The starting design was a 65-residue minibinder with three helices, set against mammalian winged helix repair factor 1. Its second helix lay across the target and made most of the contacts, with the first helix alongside. All structures here are models, and the effects on binding are estimates drawn from them that no experiment has tested.

Target sequence: MSWKRHHLIPETFGVKRRRKRGPVESDPLRGEPGSARAAVSELMQLFPRGLFEDALPPIVLRSQVYSLVPDRTVADRQLKELQEQGEIRIVQLGFDLDAHGIIFTEDYRTRVLKACDGRPYAGAVQKFLASVLPACGDLSFQQDQMTQTFGFRDSEITHLVNAGVLTVRDAGSWWLAVPGAGRFIKYFVKGRQAVLSMVRKAKYRELLLSELLGRRAPVVVRLGLTYHVHDLIGAQLVDCISTTSGTLLRLPET

Starting design: GEEEKKELVKLLFEILLEAPDEDDDELLFLITTLRSASPESFEEAKEKYKEAIEYFIEKYKEENQ

Co-folded model of the target and the binder:
């Protein structure tokens, strides 16, 4: 049995040039090494699908992408290109940290269709996935856009809110949302706090990445240690320092 | 005002972190709605969802007594 090794840890941070052996064979969904597409594809493998009983599409945080594509201007531009091409959806996760989730569009559609099957709002959800999702990459929608451009009645919009596909942004506007994301948000915030605490409690407030990953994850770290390490690095909640013993994680001095 | 919004959102977020799984989606909805609201719309949203907000605050208060 072979185990996929994580190529997302800082020690694999540099982009390795692939040796050509004829025509370039690449998975179109993975993109160039060191790209945001490649980063998103790798990070999606960290999402604990079984924890959510396959009810949620895999969610990658924008902060995690920054751990693999450190030039944030490049990362943001490439993520916007993927969004404009319709390959990913960027969603507002809806709490004080202003976090953005990244989801492959096909995973969003598949999971949301499955979640609404047999529900009273299924018709509105199916209409939304068929007409709005392919035509519009926006994070939010206005009342006039929903009713006039896409032909939704107010009752159908209410169904989308009840389904968790839309959430209220303000009067007459909504965010695209992920049904069932509340549990993910809770686990994420608690897990982030716990992993950050592991570094804070270490001697000199620093810890080798290999030592951190070698520990059994605390019970509260439901999403897994590696998932949170990419977030902590990309969100700059820890410094990442190369040493002769490997990568060191250390709390920023401020 | 903005300070009341920040304090209410923070309180609901603290409640979310201790809530049972079945409450997570409704709490996230309230947090998102209140955080996103403009100053004018915040008072409207607070009134519209008053019963849900009060329910969770009271539930959290009882569980921490």

On the binder's first helix, F13 and L17 rested against target V189. On the second, D21 and D24 formed salt bridges with target K186, and D25 hydrogen-bonded to the backbone of target G182. Further along, binder L28, F29, T32 and T33 met a largely nonpolar surface that included target G94, V168 and I185. At the far end, binder S38 and S41 hydrogen-bonded to target D170. Each step made one replacement in the binder and was compared with the best design so far.

The first step was F29Y, on the second helix, where the phenylalanine packed against target V168. Predicted binding was weaker. The tyrosine lay against target V161 and T167 instead of V168, and binder T32 lost touch with target G94. In this setting, making room for the hydroxyl may have shifted the ring and disturbed the nearby packing.

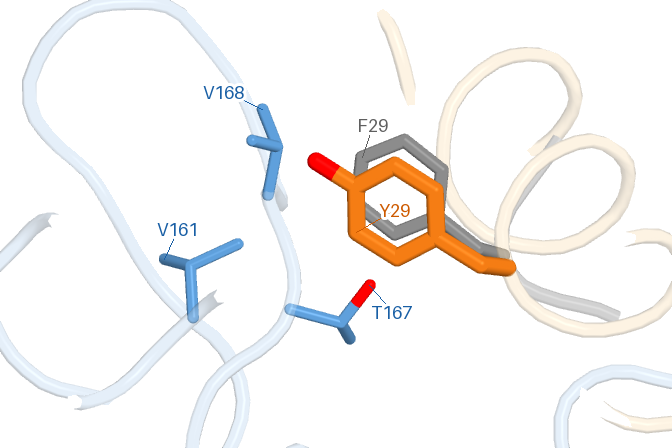
F29Y beside target V161, T167 and V168, with the old side chain in gray, the new one in orange and the target's residues in blue. Dashes in these pictures mark polar contacts in a single prediction; a bond that most other predictions lack is treated as absent in the text.

S38N altered the loop after the second helix, where the serine made both a backbone and a side-chain hydrogen bond to target D170. Computed binding went down. Asparagine still bonded to D170, but the backbone bond was gone. A short serine probably let the loop come close enough to the carboxylate to use both groups.

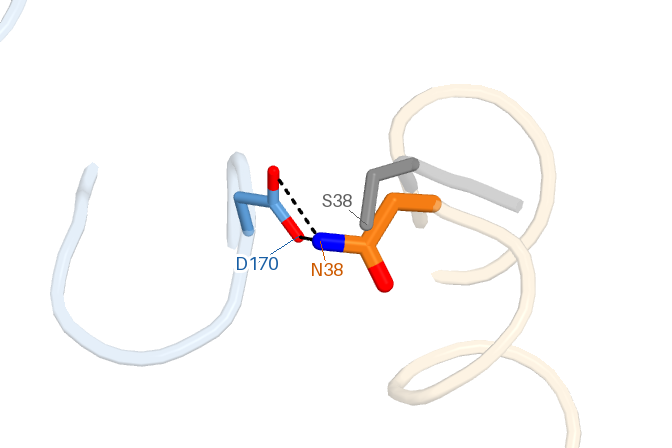
S38N with target D170.

Next came L28P, in the middle of the second helix. The leucine sat against target A181, G182 and I185. By the model, the variant was far less likely to bind, and no reliable bound arrangement emerged. Proline lacks the amide hydrogen that a helix needs for its internal bonding, so it probably distorted the main binding helix as well as removing the leucine's packing.

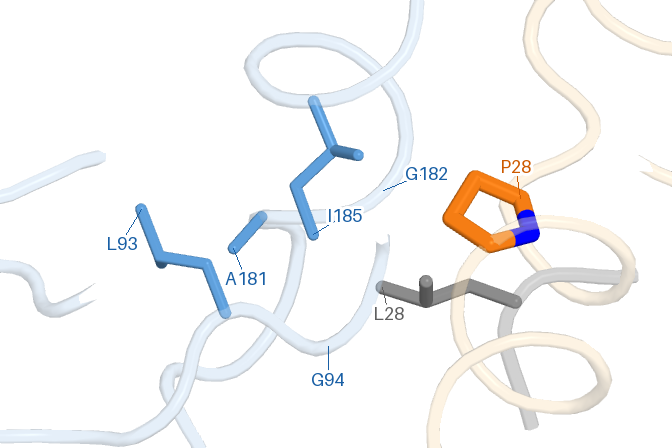
L28P among target L93, G94, A181, G182 and I185.

D24A replaced an aspartate on the second helix that touched target G182, R183 and K186 and formed a salt bridge with the lysine. Predicted binding was stronger. The alanine touched only G182, but binder D21 now packed against target Y187, and binder D25 added a hydrogen bond to the backbone of target A181. A small, helix-friendly residue may have relieved crowding in this very acidic stretch and let its neighbors settle, while D21 still supplied a partner for K186. Giving up a salt bridge can evidently be a good trade. D24A was carried forward.

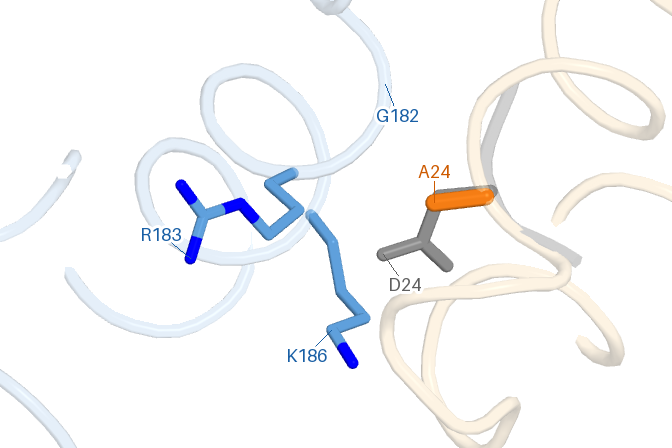
D24A with target G182, R183 and K186.

On the first helix, L11E changed a leucine that had no consistent contact with the target. Predicted affinity was essentially unchanged. The glutamate also stayed clear of the target, which probably explains the tolerance. A salt bridge appeared between binder E18 and target K190 without any evident benefit, and the replacement was not kept.

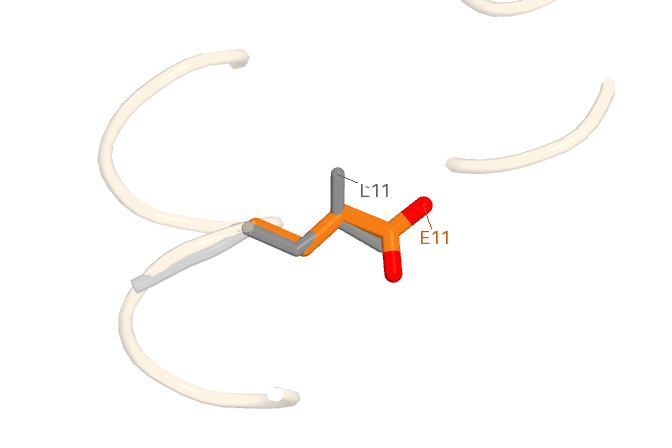
L11E, with no target residue near enough to be drawn.

The following step, S41T, added a methyl group to a serine on the third helix that hydrogen-bonded to target D170. Computed binding stayed about level. The threonine had no lasting target contact, binder F29 and T33 left target V168, and binder D25 lost its bond to target A181. In exchange, binder S36 packed against V168 and bonded to its backbone, and binder E18 paired with target K190. These changes may have offset one another, and the serine's bond seemed dispensable. Serine was retained.

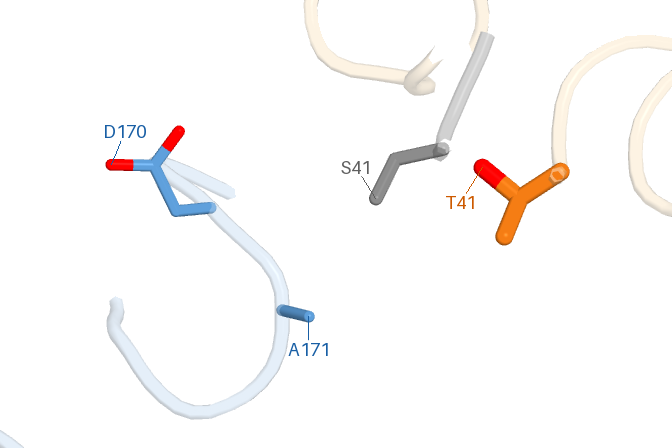
S41T near target D170 and A171.

D25Y put an aromatic ring in place of the aspartate that lay against target G180 and hydrogen-bonded to the backbone of target A181 and G182. Predicted affinity decreased sharply, and the model could not place the binder with confidence. Those target residues lie where a helix begins, and the free backbone NH groups at such a site suit a compact, negatively charged acceptor. Tyrosine probably could not reproduce this cap and may also have been too bulky.

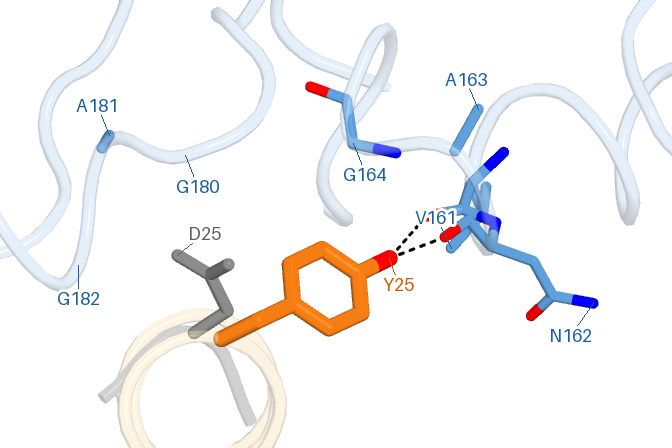
D25Y with target V161, G180, A181, G182 and nearby residues.

Near the end of the third helix, E63R reversed the charge of a glutamate that did not engage the target. The replacement was expected neither to help nor to hurt appreciably, and it was set aside. Arginine made no regular contact either, so this position was probably too far from the interface for its charge to matter much.

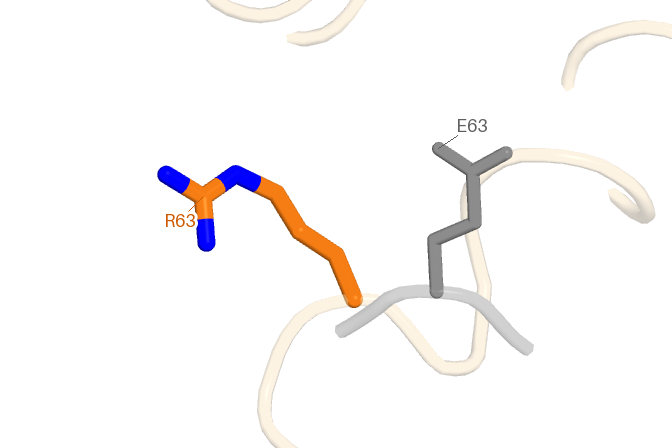
E63R, with no target residue within drawing range.

D25T returned to the aspartate beside target G180, with its bonds to the backbone of A181 and G182. Predicted binding was much weaker. Threonine only grazed G180 and made neither bond. Packing was also lost between binder D21 and target Y187, binder F29 and target V168, and binder R35 and target L97. New contacts from binder F13 to target I185, binder E18 to target K190 and binder T32 to target T167 did not compensate. Since both a large and a small substitute fared badly, bulk alone was an unlikely explanation, and the loss of the carboxylate cap fitted both results.

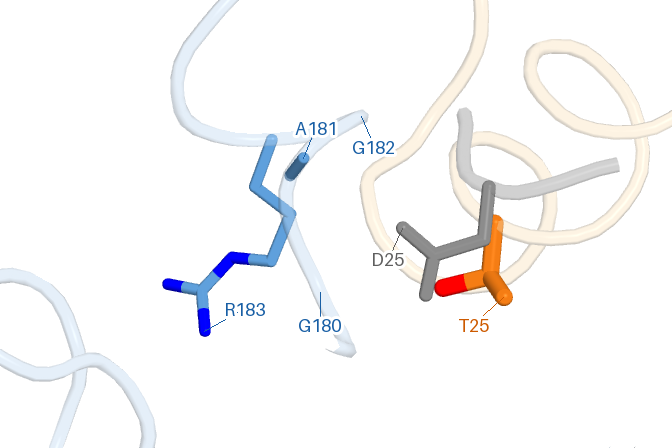
D25T beside target G180, A181, G182 and R183.

Toward the end of the second helix, R35F replaced an arginine that hydrogen-bonded to the backbone of target F95 and packed against target L97. The model rated the variant about as likely to bind as the best design so far. Phenylalanine gave up the hydrogen bond and lay against target D96 and L97. The ring's packing plausibly made up for the lost polar contact, but offered no clear gain, so arginine stayed.

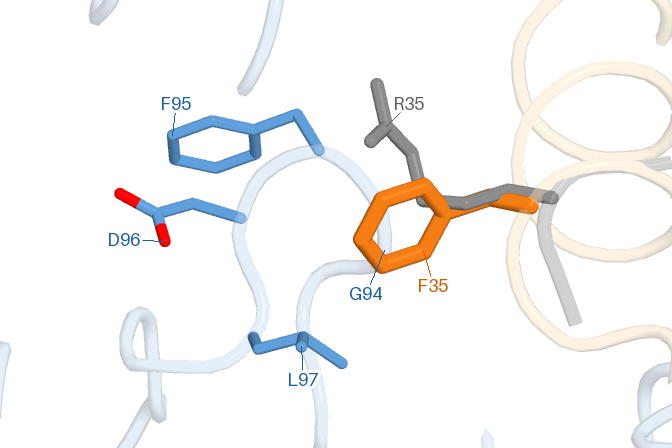
R35F along target G94, F95, D96 and L97.

A19R lay in the loop between the first two helices, where the alanine's backbone hydrogen-bonded to target K186. Computed binding hardly moved. Arginine made the same backbone bond and added nothing else. A contact made through the main chain often tolerates different side chains, as this one apparently did. The replacement was not carried forward.

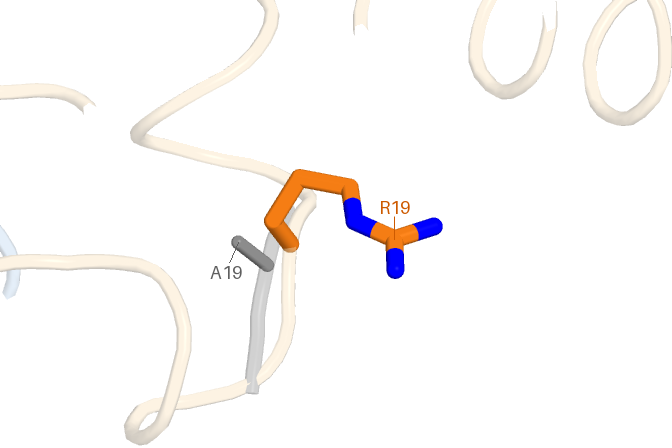
A close-up of A19R, with no target residues drawn.

F13M exchanged a ring on the first helix for a flexible nonpolar chain. The phenylalanine packed against target F95 and V189. Predicted affinity increased. Methionine kept both partners, while binder L16 gained packing against target K186 and binder L28 against target G94. The slimmer side chain may have adapted better to the space and allowed both helices to sit closer. F13M was kept, making D24A+F13M the best design so far.

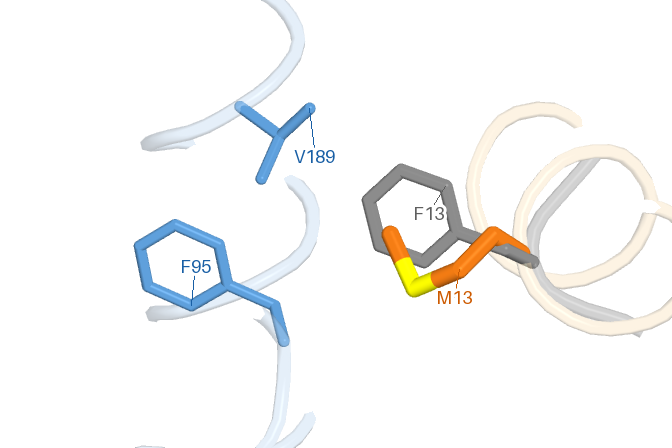
F13M with target F95 and V189.

D21Q changed the aspartate at the start of the second helix, which formed a salt bridge with target K186, hydrogen-bonded to target Y187 and packed against Y187 and R183. This replacement was expected to hurt binding. Glutamine touched and hydrogen-bonded to R183 alone, and binder L16 lost its contact with K186. A neutral amide cannot form a salt bridge, and with binder D24 already replaced, the lysine probably depended on D21 for a countercharge.

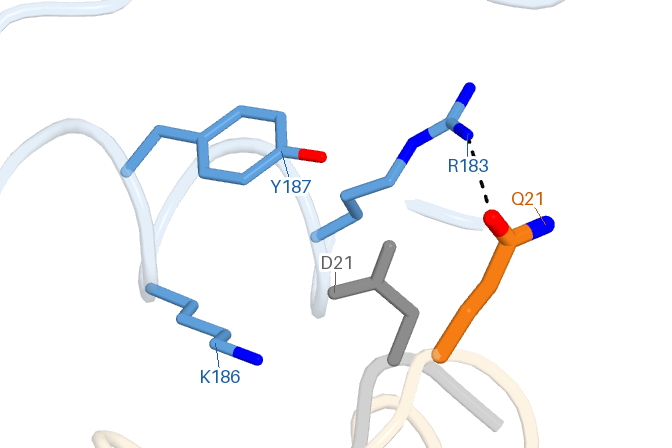
D21Q among target R183, K186 and Y187.

L28F placed a larger nonpolar residue at the center of the interface, where the leucine touched target G94, A181, G182 and I185. Computed binding went down. The ring reached target L93 and kept G94, G182 and I185, but it lost A181, and binder R35 came away from target D96. Leucine seemed to match the shape of this spot better than a broad, rigid ring did, so hydrophobicity alone was probably not enough.

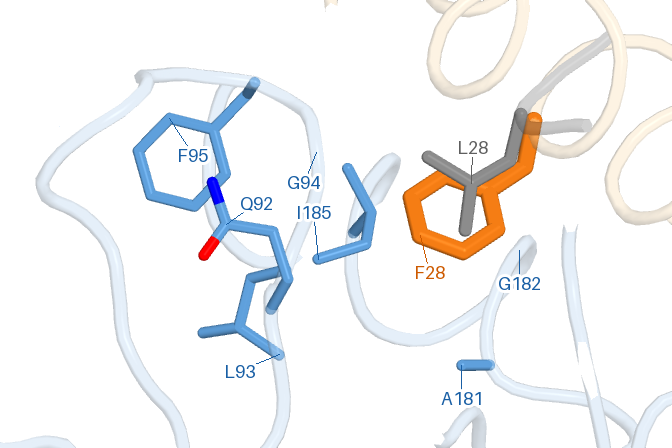
L28F with target L93, G94, A181, G182, I185 and their neighbors.

F29Y was then tried on the D24A+F13M design, in which the phenylalanine packed against both target V161 and V168. Predicted binding was about the same. Tyrosine held both valines and added target T167, which binder T32 also touched. Keeping V168 may be why the hydroxyl was tolerated here although it had been costly in the starting design. The effect of a replacement can depend on the rest of the sequence. With no clear gain, phenylalanine remained.

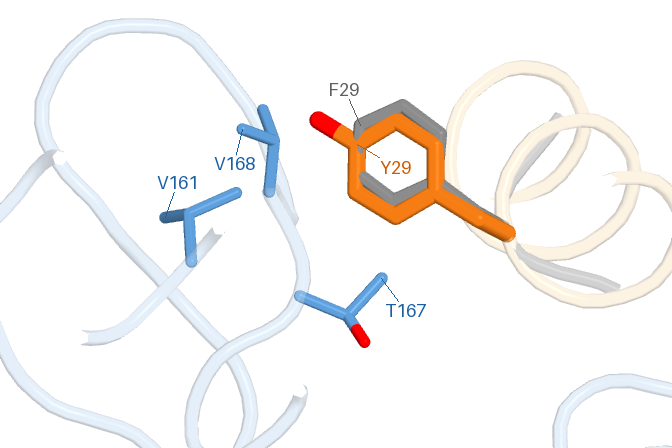
F29Y in the D24A+F13M design, with target V161, T167 and V168.

D21W set a large aromatic side chain in place of the aspartate that paired with target K186 and contacted target R183 and Y187. By the model, binding became far less likely. Tryptophan still packed against R183 and Y187, hydrogen-bonded to Y187 and even reached target F52. Binder L17 gained a backbone bond to K186, and binder E18 a salt bridge to target K190. Yet, as with glutamine, both the salt bridge to K186 and the packing of binder L16 against it disappeared. The missing charge was the likely shared cause, and tryptophan's bulk may have added to the cost.

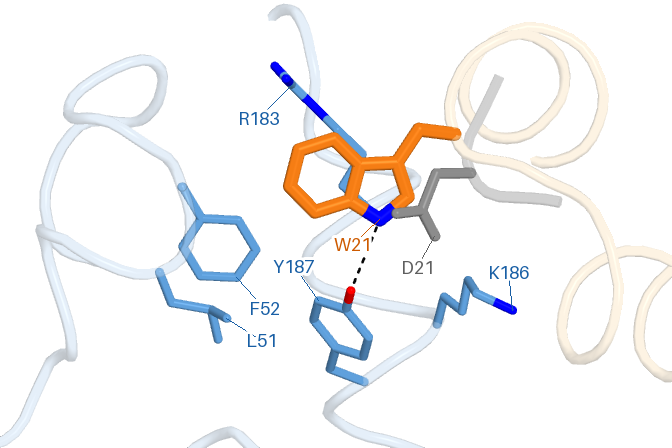
D21W with target L51, F52, R183, K186 and Y187.

The best design overall was D24A+F13M. Its predicted binding was much stronger than that of the starting design, and its interface was modeled with confidence.

Final design: GEEEKKELVKLLMEILLEAPDEDADELLFLITTLRSASPESFEEAKEKYKEAIEYFIEKYKEENQ

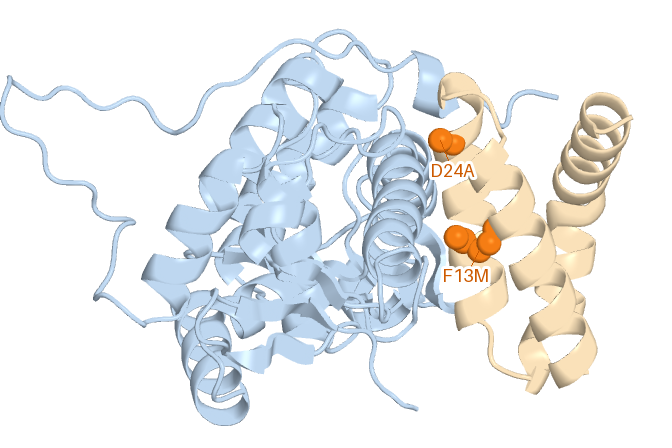
The whole final complex, with the target in pale blue, the binder in pale orange and the side chains that differ from the start as orange spheres.

For this target, the predictions favored aspartates at binder positions 21 and 25, the first pairing with target K186 and bonding to Y187, the second capping the target backbone at A181 and G182. Between them, at position 24, a small alanine was preferred to another acid. The nonpolar center favored leucine at binder 28 against target G94 and I185, flexible methionine at binder 13 against target F95 and V189, and phenylalanine at binder 29 against target V161 and V168, where tyrosine was at best equivalent. At the edge, serine at binder 38 suited target D170 better than asparagine did. Binder positions 11, 19, 35, 41 and 63 tolerated the replacements tried without predicted gain. The models argued against removing the carboxylate at 21 or 25, and against putting either proline or an aromatic ring at 28.